# Designing a minibinder against 6-carboxy-5,6,7,8-tetrahydropterin synthase

Histidine rings, charged side chains and nonpolar patches lie side by side at this site on bacterial 6-carboxy-5,6,7,8-tetrahydropterin synthase. A binder must cover a surface made largely of loops without burying polar groups that have no partner. All structures and binding effects here are computed, not measured.

Target sequence: MSLSTTSEIRVTRVVDFCAAHRYHSDALSEEENARLFGKCHRPHGHGHNYRLEVTVGGPVDPITGMVINLADLDRILREQVIDQLDHSFLNHDIDHFAAVVPTTENIVLWLVDMLEPVLGAIGVSLRHLRLHESDTLFAEVEL

Starting binder, 90 residues: GGFDEEMENSPEWKELPENLQEYIRKGYEYLIENAERLDEDPELMEDIADMFEEDIENGEIDEDEMDMIKFMLEKMMMKRFGVTSAELHR

Modelled complex:
């Protein structure tokens, strides 16, 4: 109906994954890396239990009553997020993070690049991501 | 059998301090011997912490290092046996 086709409703799905990382930059000396990144530079790396909030937007389909089929959204998040990131050592397992420091901010940016085209291909827009690295630290982007 | 050859050849393994490599080898051996419990027994992964409790108390390894030992072991078990993270922590 026209009201559903002109209104945007946002739906948020939350997923959890565990990943490890090490902060290091080839642009810095070893002394600078150790000083700047501190314990985040330790060679064994360290892990976080991440929580990702994914918000999509679109009209409510007047026949199905849905913005997006939840099974489709869950499959996309499993394939694009969980299967790639869960129990990954980001620096070694994700090509992008071999050269880009895997900060919470950079992980969010990487996720936007990955999710936006896949969600767009099924007719919804990525509107917001929030990635919690801990209970007290998150990075987010509004789109 | 032997240890995880794919992991031994990986950059993430080669960058680990030798003492952490040894803890992971010991934990790996234990988990392989108890592989039938991997998807049923949440206490199995806690056994890893118990194995090294004295070394934690003595400061031979700290909490962050123990977390990494468990992370690496979980990663190897998930890949080798096809268990999910949820199954390991059920």
């Amino acid at each position: 109906m026209s009201l559903s086709t002109t209104s945007e409703i946002r739906v948020t799905r939350v997923v959890d994954f565990c990943a490890a990382h090490r902060y290091h930059s080839d642009a810095l000396s070893e002394e600078e890396n150790a000083r700047l990144f501190g314990k985040c530079h330790r060679p064994h790396g360290h892990g976080h239990n991440y929580r990702l909030e994914v918000t999509v937007g679109g009209p409510v389909d007047p026949i199905t009553g849905m913005v997006i089929n939840l099974a489709d959204l869950d499959r996309i998040l499993r394939e694009q997020v969980i299967d790639q990131l869960d129990h990954s050592f980001l620096n070694h397992d994700i090509d992008h993070f071999a050269a880009v420091v895997p900060t919470t901010e950079n992980i969010v940016l990487w996720l936007v690049d990955m999710l936006e085209p896949v969600l767009g291909a099924i007719g919804v827009s990525l509107r917001h991501l929030r990635l919690h690295e801990s209970d007290t630290l998150f990075a987010e982007v509004e789109l | 059998g032997g240890f995880d050859e794919e992991m031994e050849n990986s950059p993430e393994w080669k960058e680990l301090p030798e003492n952490l490599q040894e803890y992971i080898r010991k934990g790996y051996e234990y988990l392989i011997e108890n592989a039938e419990r991997l998807d049923e027994d949440p206490e199995l992964m806690e056994d890893i912490a118990d194995m090294f409790e004295e070394d934690i108390e003595n400061g031979e390894i700290d909490e962050d290092e123990m977390d990494m030992i468990k992370f690496m072991l979980e990663k190897m078990m998930m890949k080798r046996f096809g268990v999910t993270s949820a199954e390991l922590h059920r």

The binder's fifth helix runs from the target's R42 and H44, across its strand residues C18 to A20, to the loop bearing H87 and F89. The binder's second helix meets target H92. Each design edits the template, meaning the best binder so far.

## E65Q and E74Y

Binder E65 forms a salt bridge with target R42 and rests against H44, while binder E74 hydrogen-bonds to target H87. For this binder, E65Q with E74Y is predicted to hinder binding greatly. No reliable pose emerges, so any cost of the lost charges or the bulky tyrosine is conjecture. The template stays.

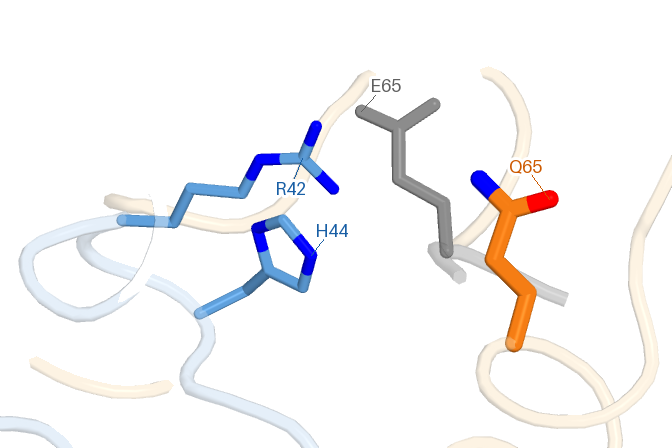
E65Q beside target R42 and H44, with the old side chain gray, the new one orange and target residues blue. These views use one predicted model apiece and draw its polar contacts as dashes; the text follows the consensus of the predictions, so the two can differ.

## P11T and K75S

Binder P11 touches target H92, and binder K75 lies along target H87 and pairs with D93. The P11T, K75S variant is expected to bind far worse. It cannot be placed with confidence, though serine is plausibly too short to replace lysine's contacts. Neither edit is kept.

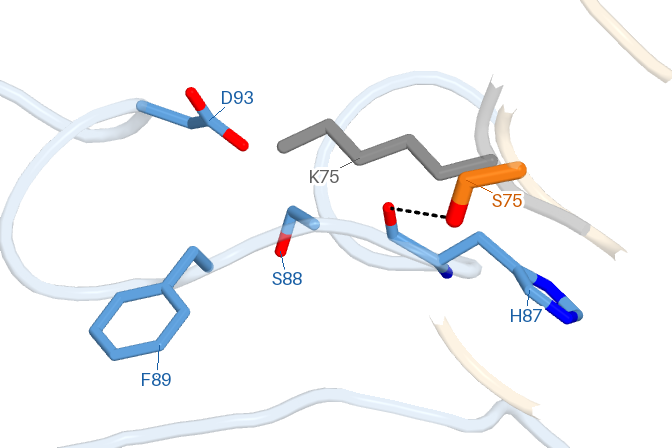
K75S with target H87, S88, F89 and D93.

## E15P and E65V

Binder E15, in the second helix, hydrogen-bonds to target H92, and binder E65 engages target R42 and H44. With E15P and E65V, predicted binding improves.

Proline rests on H92, and valine keeps the H44 contact without the salt bridge. Binder P17 gains target P43 and H44 as binder L16 slips off H44, and binder K75 adds a hydrogen bond to the target's H87 backbone. Nonpolar cover for the histidines may outweigh the lost polar contacts. This becomes the template.

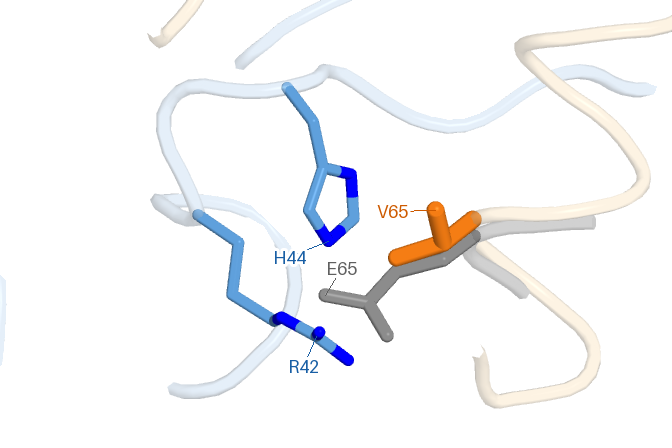
E65V with target R42 and H44.

## E12L and L16F

Binder E12 touches target F89 and H92, near the like charge of D93, while binder L16, in a loop, only grazes target H44 and F89. Against the template, E12L with L16F lowers predicted affinity. Phenylalanine meets both H44 and F89, but leucine merely brushes D93. The packing lost at position 12 may cancel the gain, and the template stands.

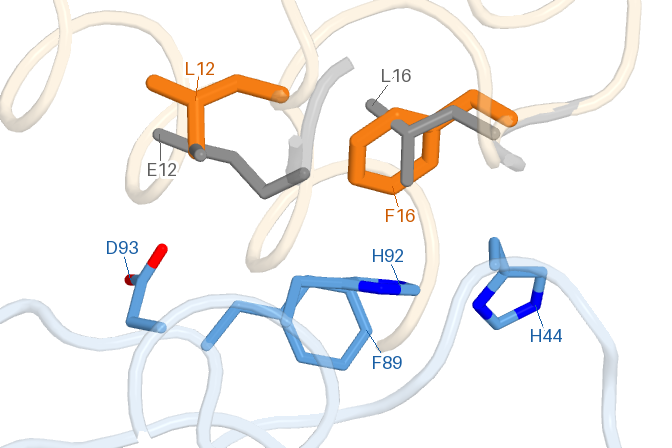
E12L and L16F with target H44, F89, H92 and D93.

## E12L, L16F, N19D and L20F

The same pair returns with N19D and L20F in the binder's third helix, where N19 has no lasting target contact and L20 touches target H44. The predicted effect is stronger binding.

Binder F16 now reaches target H44, F89 and H92, and binder F20 meets H44, which binder P17 leaves. D19 stays clear of the target. The added pair reverses the previous result, perhaps because two phenylalanines enclose H44 better, though D19 could act indirectly. All four edits carry forward.

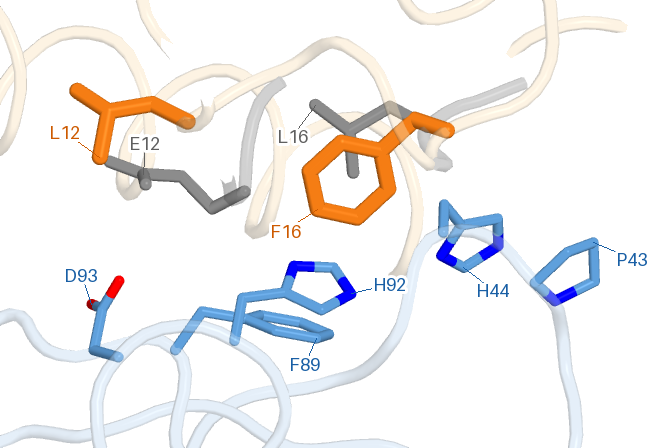
L16F and E12L with target P43, H44, F89, H92 and D93.

## V65I, F71W, K75H and M78E

Along the binder's fifth helix, V65 touches target H44, and F71 sits among target C18, A19, A20, H87 and S88. Binder K75 holds target H87 and D93, and binder M78 also meets H87. Together, these four edits are predicted to hinder binding severely.

The pose shifts. Tryptophan and histidine both hydrogen-bond to target N49, while isoleucine and glutamate make little or no contact. Binder M68 loses target A20 and F89. The larger ring may push the helix out of place. The template is unchanged.

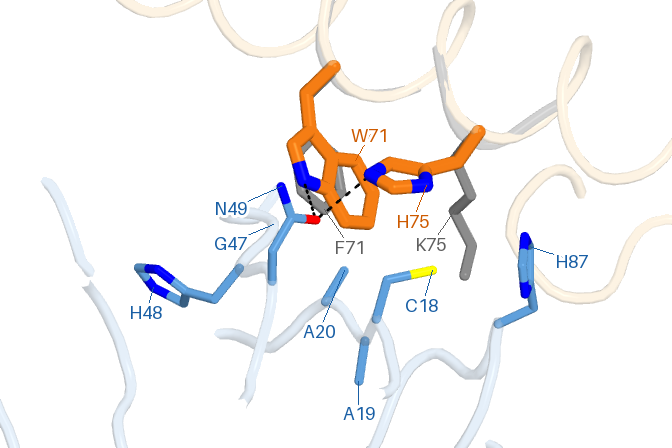
F71W and K75H near target C18, A19, A20, N49 and H87, with the old binder laid onto the new pose.

## P15E and D41F

Binder P15 rests on target H92, while binder D41, in the fourth helix, has no stable contact. The P15E, D41F variant is predicted to bind better. The restored glutamate only skims target P43, and phenylalanine stays off the interface. Binder E74 gains packing against target H87, but the contacts do not really explain the improvement. Both edits enter the template.

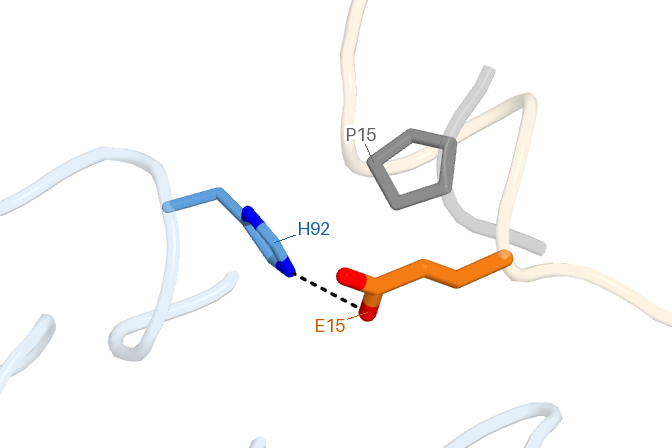
P15E with target H92.

## M68A and E74I

Binder M68 reaches target A20, G45, H46 and F89 at the centre of the site, and binder E74 leans on and hydrogen-bonds to target H87. With M68A and E74I, computed binding worsens sharply. There is no dependable pose, but alanine would plausibly leave a hollow where methionine sits. Both edits are dropped.

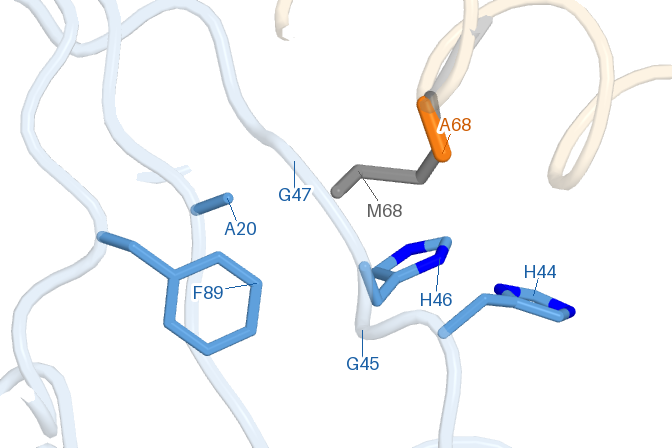
M68A near target A20, G45, H46 and F89, with the variant laid onto the earlier pose.

## E74F and K75N

Binder E74 and K75 both engage target H87, and the lysine also pairs with target D93. Relative to the template, E74F with K75N greatly lowers predicted affinity. Phenylalanine finds no steady partner. Asparagine hydrogen-bonds to H87 but cannot form the salt bridge, and binder F71 loses target H87 and S88. The hold on this loop probably loosens, and the template stays.

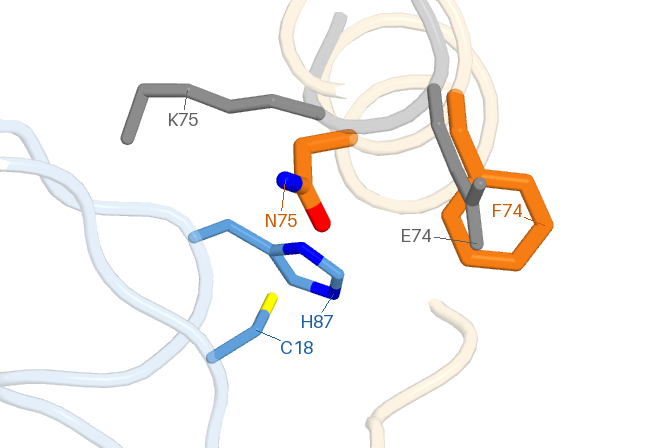
K75N and E74F near target C18 and H87, with the old binder laid onto the new pose.

## L12A, E15A and F16L

In the current template, L12 lies against target F89 and H92, E15 skims target P43, and F16 spans target H44 and F89. The expected effect of L12A, E15A and F16L is weaker binding. Of these contacts, A12 keeps only H92, A15 has none, and L16 just grazes P43 and F89. Binder K75 also loses its hydrogen bond to the target backbone. Smaller side chains seem to leave F89 poorly covered, and none is kept.

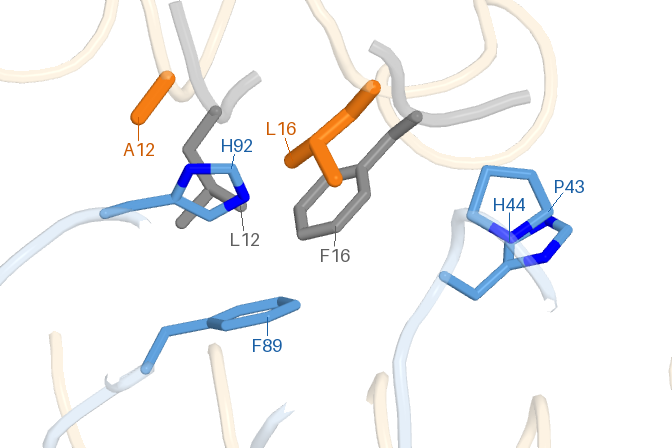
F16L and L12A with target P43, H44, F89 and H92.

## P11N and K75Y

Binder P11 only brushes target H92, whereas binder K75 links the target's H87 backbone and D93. For this binder, P11N with K75Y is predicted to hinder binding greatly. Asparagine has no steady contact. Tyrosine hydrogen-bonds to D93 but leaves H87, and binder F16 and F71 each lose some packing. A rigid, neutral ring appears a poor substitute for lysine. The template stands.

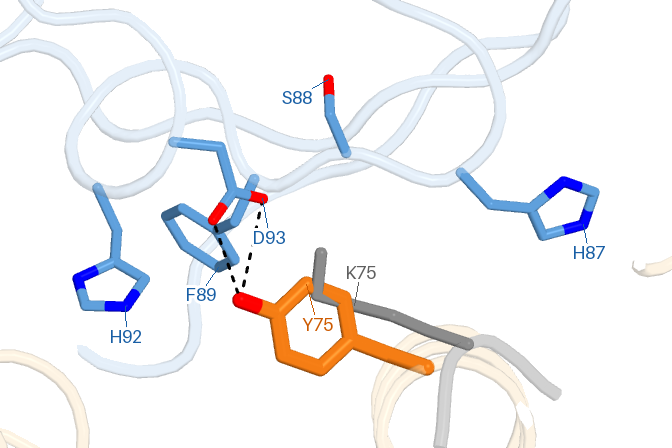
K75Y with target H87, S88, F89, H92 and D93.

## F16L, F20L, A35L and V65D

Binder F16, F20 and V65 surround target H44, while binder A35 sits in a loop off the interface. The variant with all four edits is expected to bind far worse. Binder D65 forms a salt bridge with target R42, but of the edited residues only L20 still presses on H44. The ion pair apparently cannot repay the lost nonpolar cover. The edits are discarded.

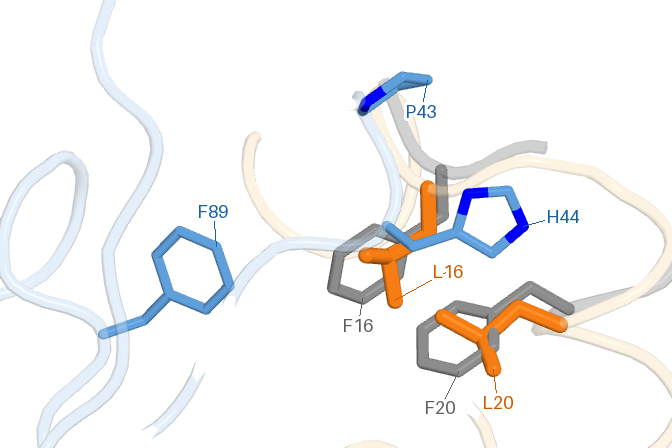
F16L and F20L with target P43, H44 and F89.

## E15K and F71L

Binder E15 is marginal to target P43, while binder F71 bridges the target's C18 to A20 strand and its H87 and S88. With E15K and F71L, modelled binding worsens greatly. Lysine remains marginal, and leucine retains only A19 and A20. Losing the broad ring is the likelier cause, although the charge reversal may contribute. The template stays.

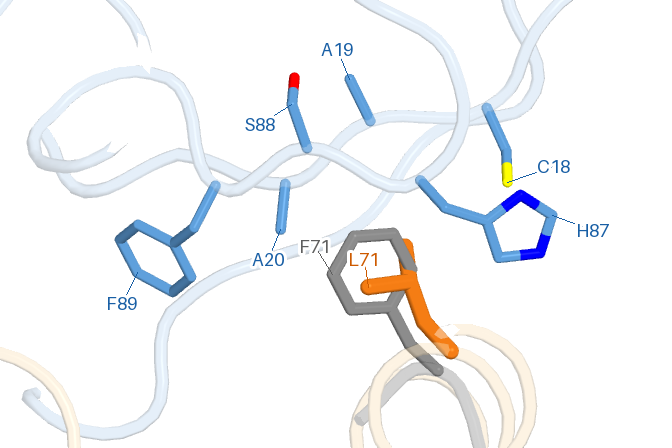
F71L with target C18, A19, A20, H87, S88 and F89.

## P17H and K75R

Binder P17, in a loop, rests on target P43, and binder K75 holds target H87 and D93. Compared with the template, P17H with K75R lowers predicted affinity steeply. Histidine loses P43, and arginine keeps the salt bridge but gives up H87. Positive charge alone may be insufficient at position 75, though removing proline could also loosen the binder's loop. Neither edit is kept.

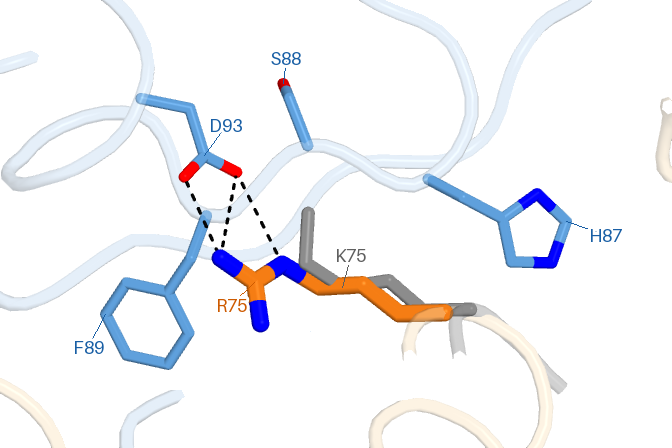
K75R with target H87, S88, F89 and D93.

## L12F, E15Q, M68P and K75E

Binder L12 touches target F89 and H92, and binder E15 skims target P43. Binder M68 fills the centre, and K75 holds target H87 and D93. The predicted effect of these four edits is far weaker binding. No trustworthy pose results. Proline may disrupt the fifth helix, and glutamate may repel D93. The template is unchanged.

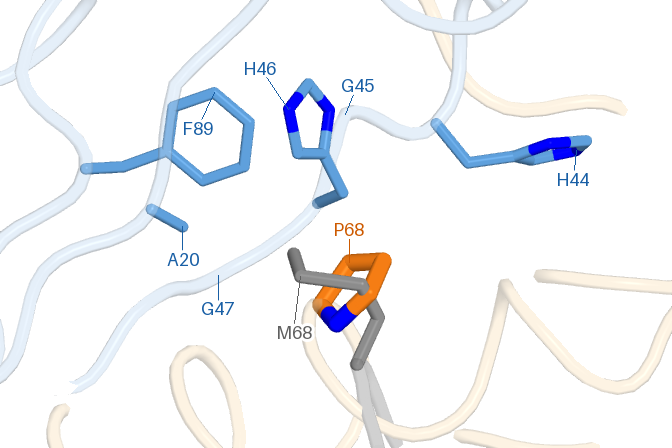
M68P with target A20, H44, G45, H46, G47 and F89.

## P11A, D64Q and E74D

Binder P11 brushes target H92, binder D64 forms a salt bridge with target R42, and binder E74 engages target H87. Together, P11A, D64Q and E74D are predicted to help binding.

Glutamine lies along R42 and hydrogen-bonds to both it and the target's G45 backbone. Binder P17 and M68 regain target H44, while A11 and D74 make only glancing contact. The longer amide, able to donate and accept hydrogen bonds, plausibly fits well, but its effect is not isolated. All three edits carry forward.

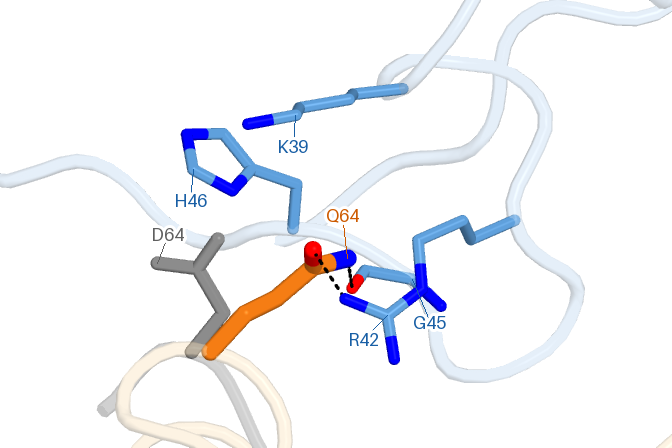
D64Q with target K39, R42, G45 and H46.

## F20D and Q64D

Binder F20 covers target H44, and binder Q64 ties target R42 to G45. The F20D, Q64D variant is predicted to bind far worse. D64 restores the salt bridge without the backbone bond, and D20 scarcely reaches H44. Either loss could matter, and the template stays.

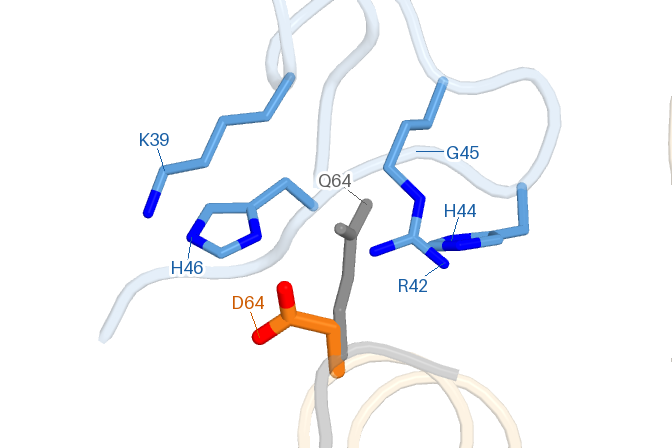
Q64D with target K39, R42, H44, G45 and H46.

## The final design and what the target wants

The best design is the template formed by adding P11A, D64Q and E74D. Its interface is modelled with confidence, and it is predicted to bind far better than the start. In all, it carries P11A, E12L, L16F, N19D, L20F, D41F, D64Q, E65V and E74D.

Final sequence: GGFDEEMENSALWKEFPEDFQEYIRKGYEYLIENAERLDEFPELMEDIADMFEEDIENGEIDEQVMDMIKFMLDKMMMKRFGVTSAELHR

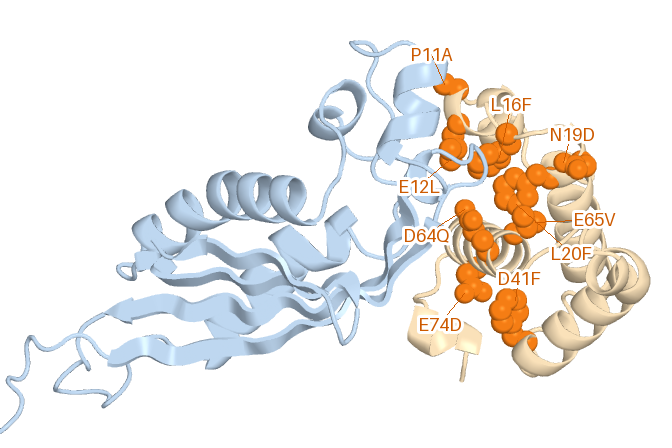
The final complex, with the target pale blue, the binder pale orange and side chains that differ from the start as orange spheres.

Because edits always come in groups, preferences at single positions are inferences. On the binder's fifth helix, the predictions favor a long nonpolar methionine at 68, a phenylalanine at 71 against target C18 to A20, and a lysine at 75 reaching both the target's H87 backbone and D93. Every design that replaces one of these fares far worse, even with tryptophan at 71 or arginine at 75.

Around target H44, the predictions favor nonpolar cover from binder F16, P17, F20 and V65, with binder L12 extending it over target F89 and H92. Polar contacts complete the interface: binder D62 and Q64 engage target R42, Q64 also bonds to the target's G45 backbone, and binder E15 hydrogen-bonds to target H92 in the final model. The predictions disfavor shrinking the central side chains, placing proline within the fifth helix, and trading the packing around target H44 for acidic groups.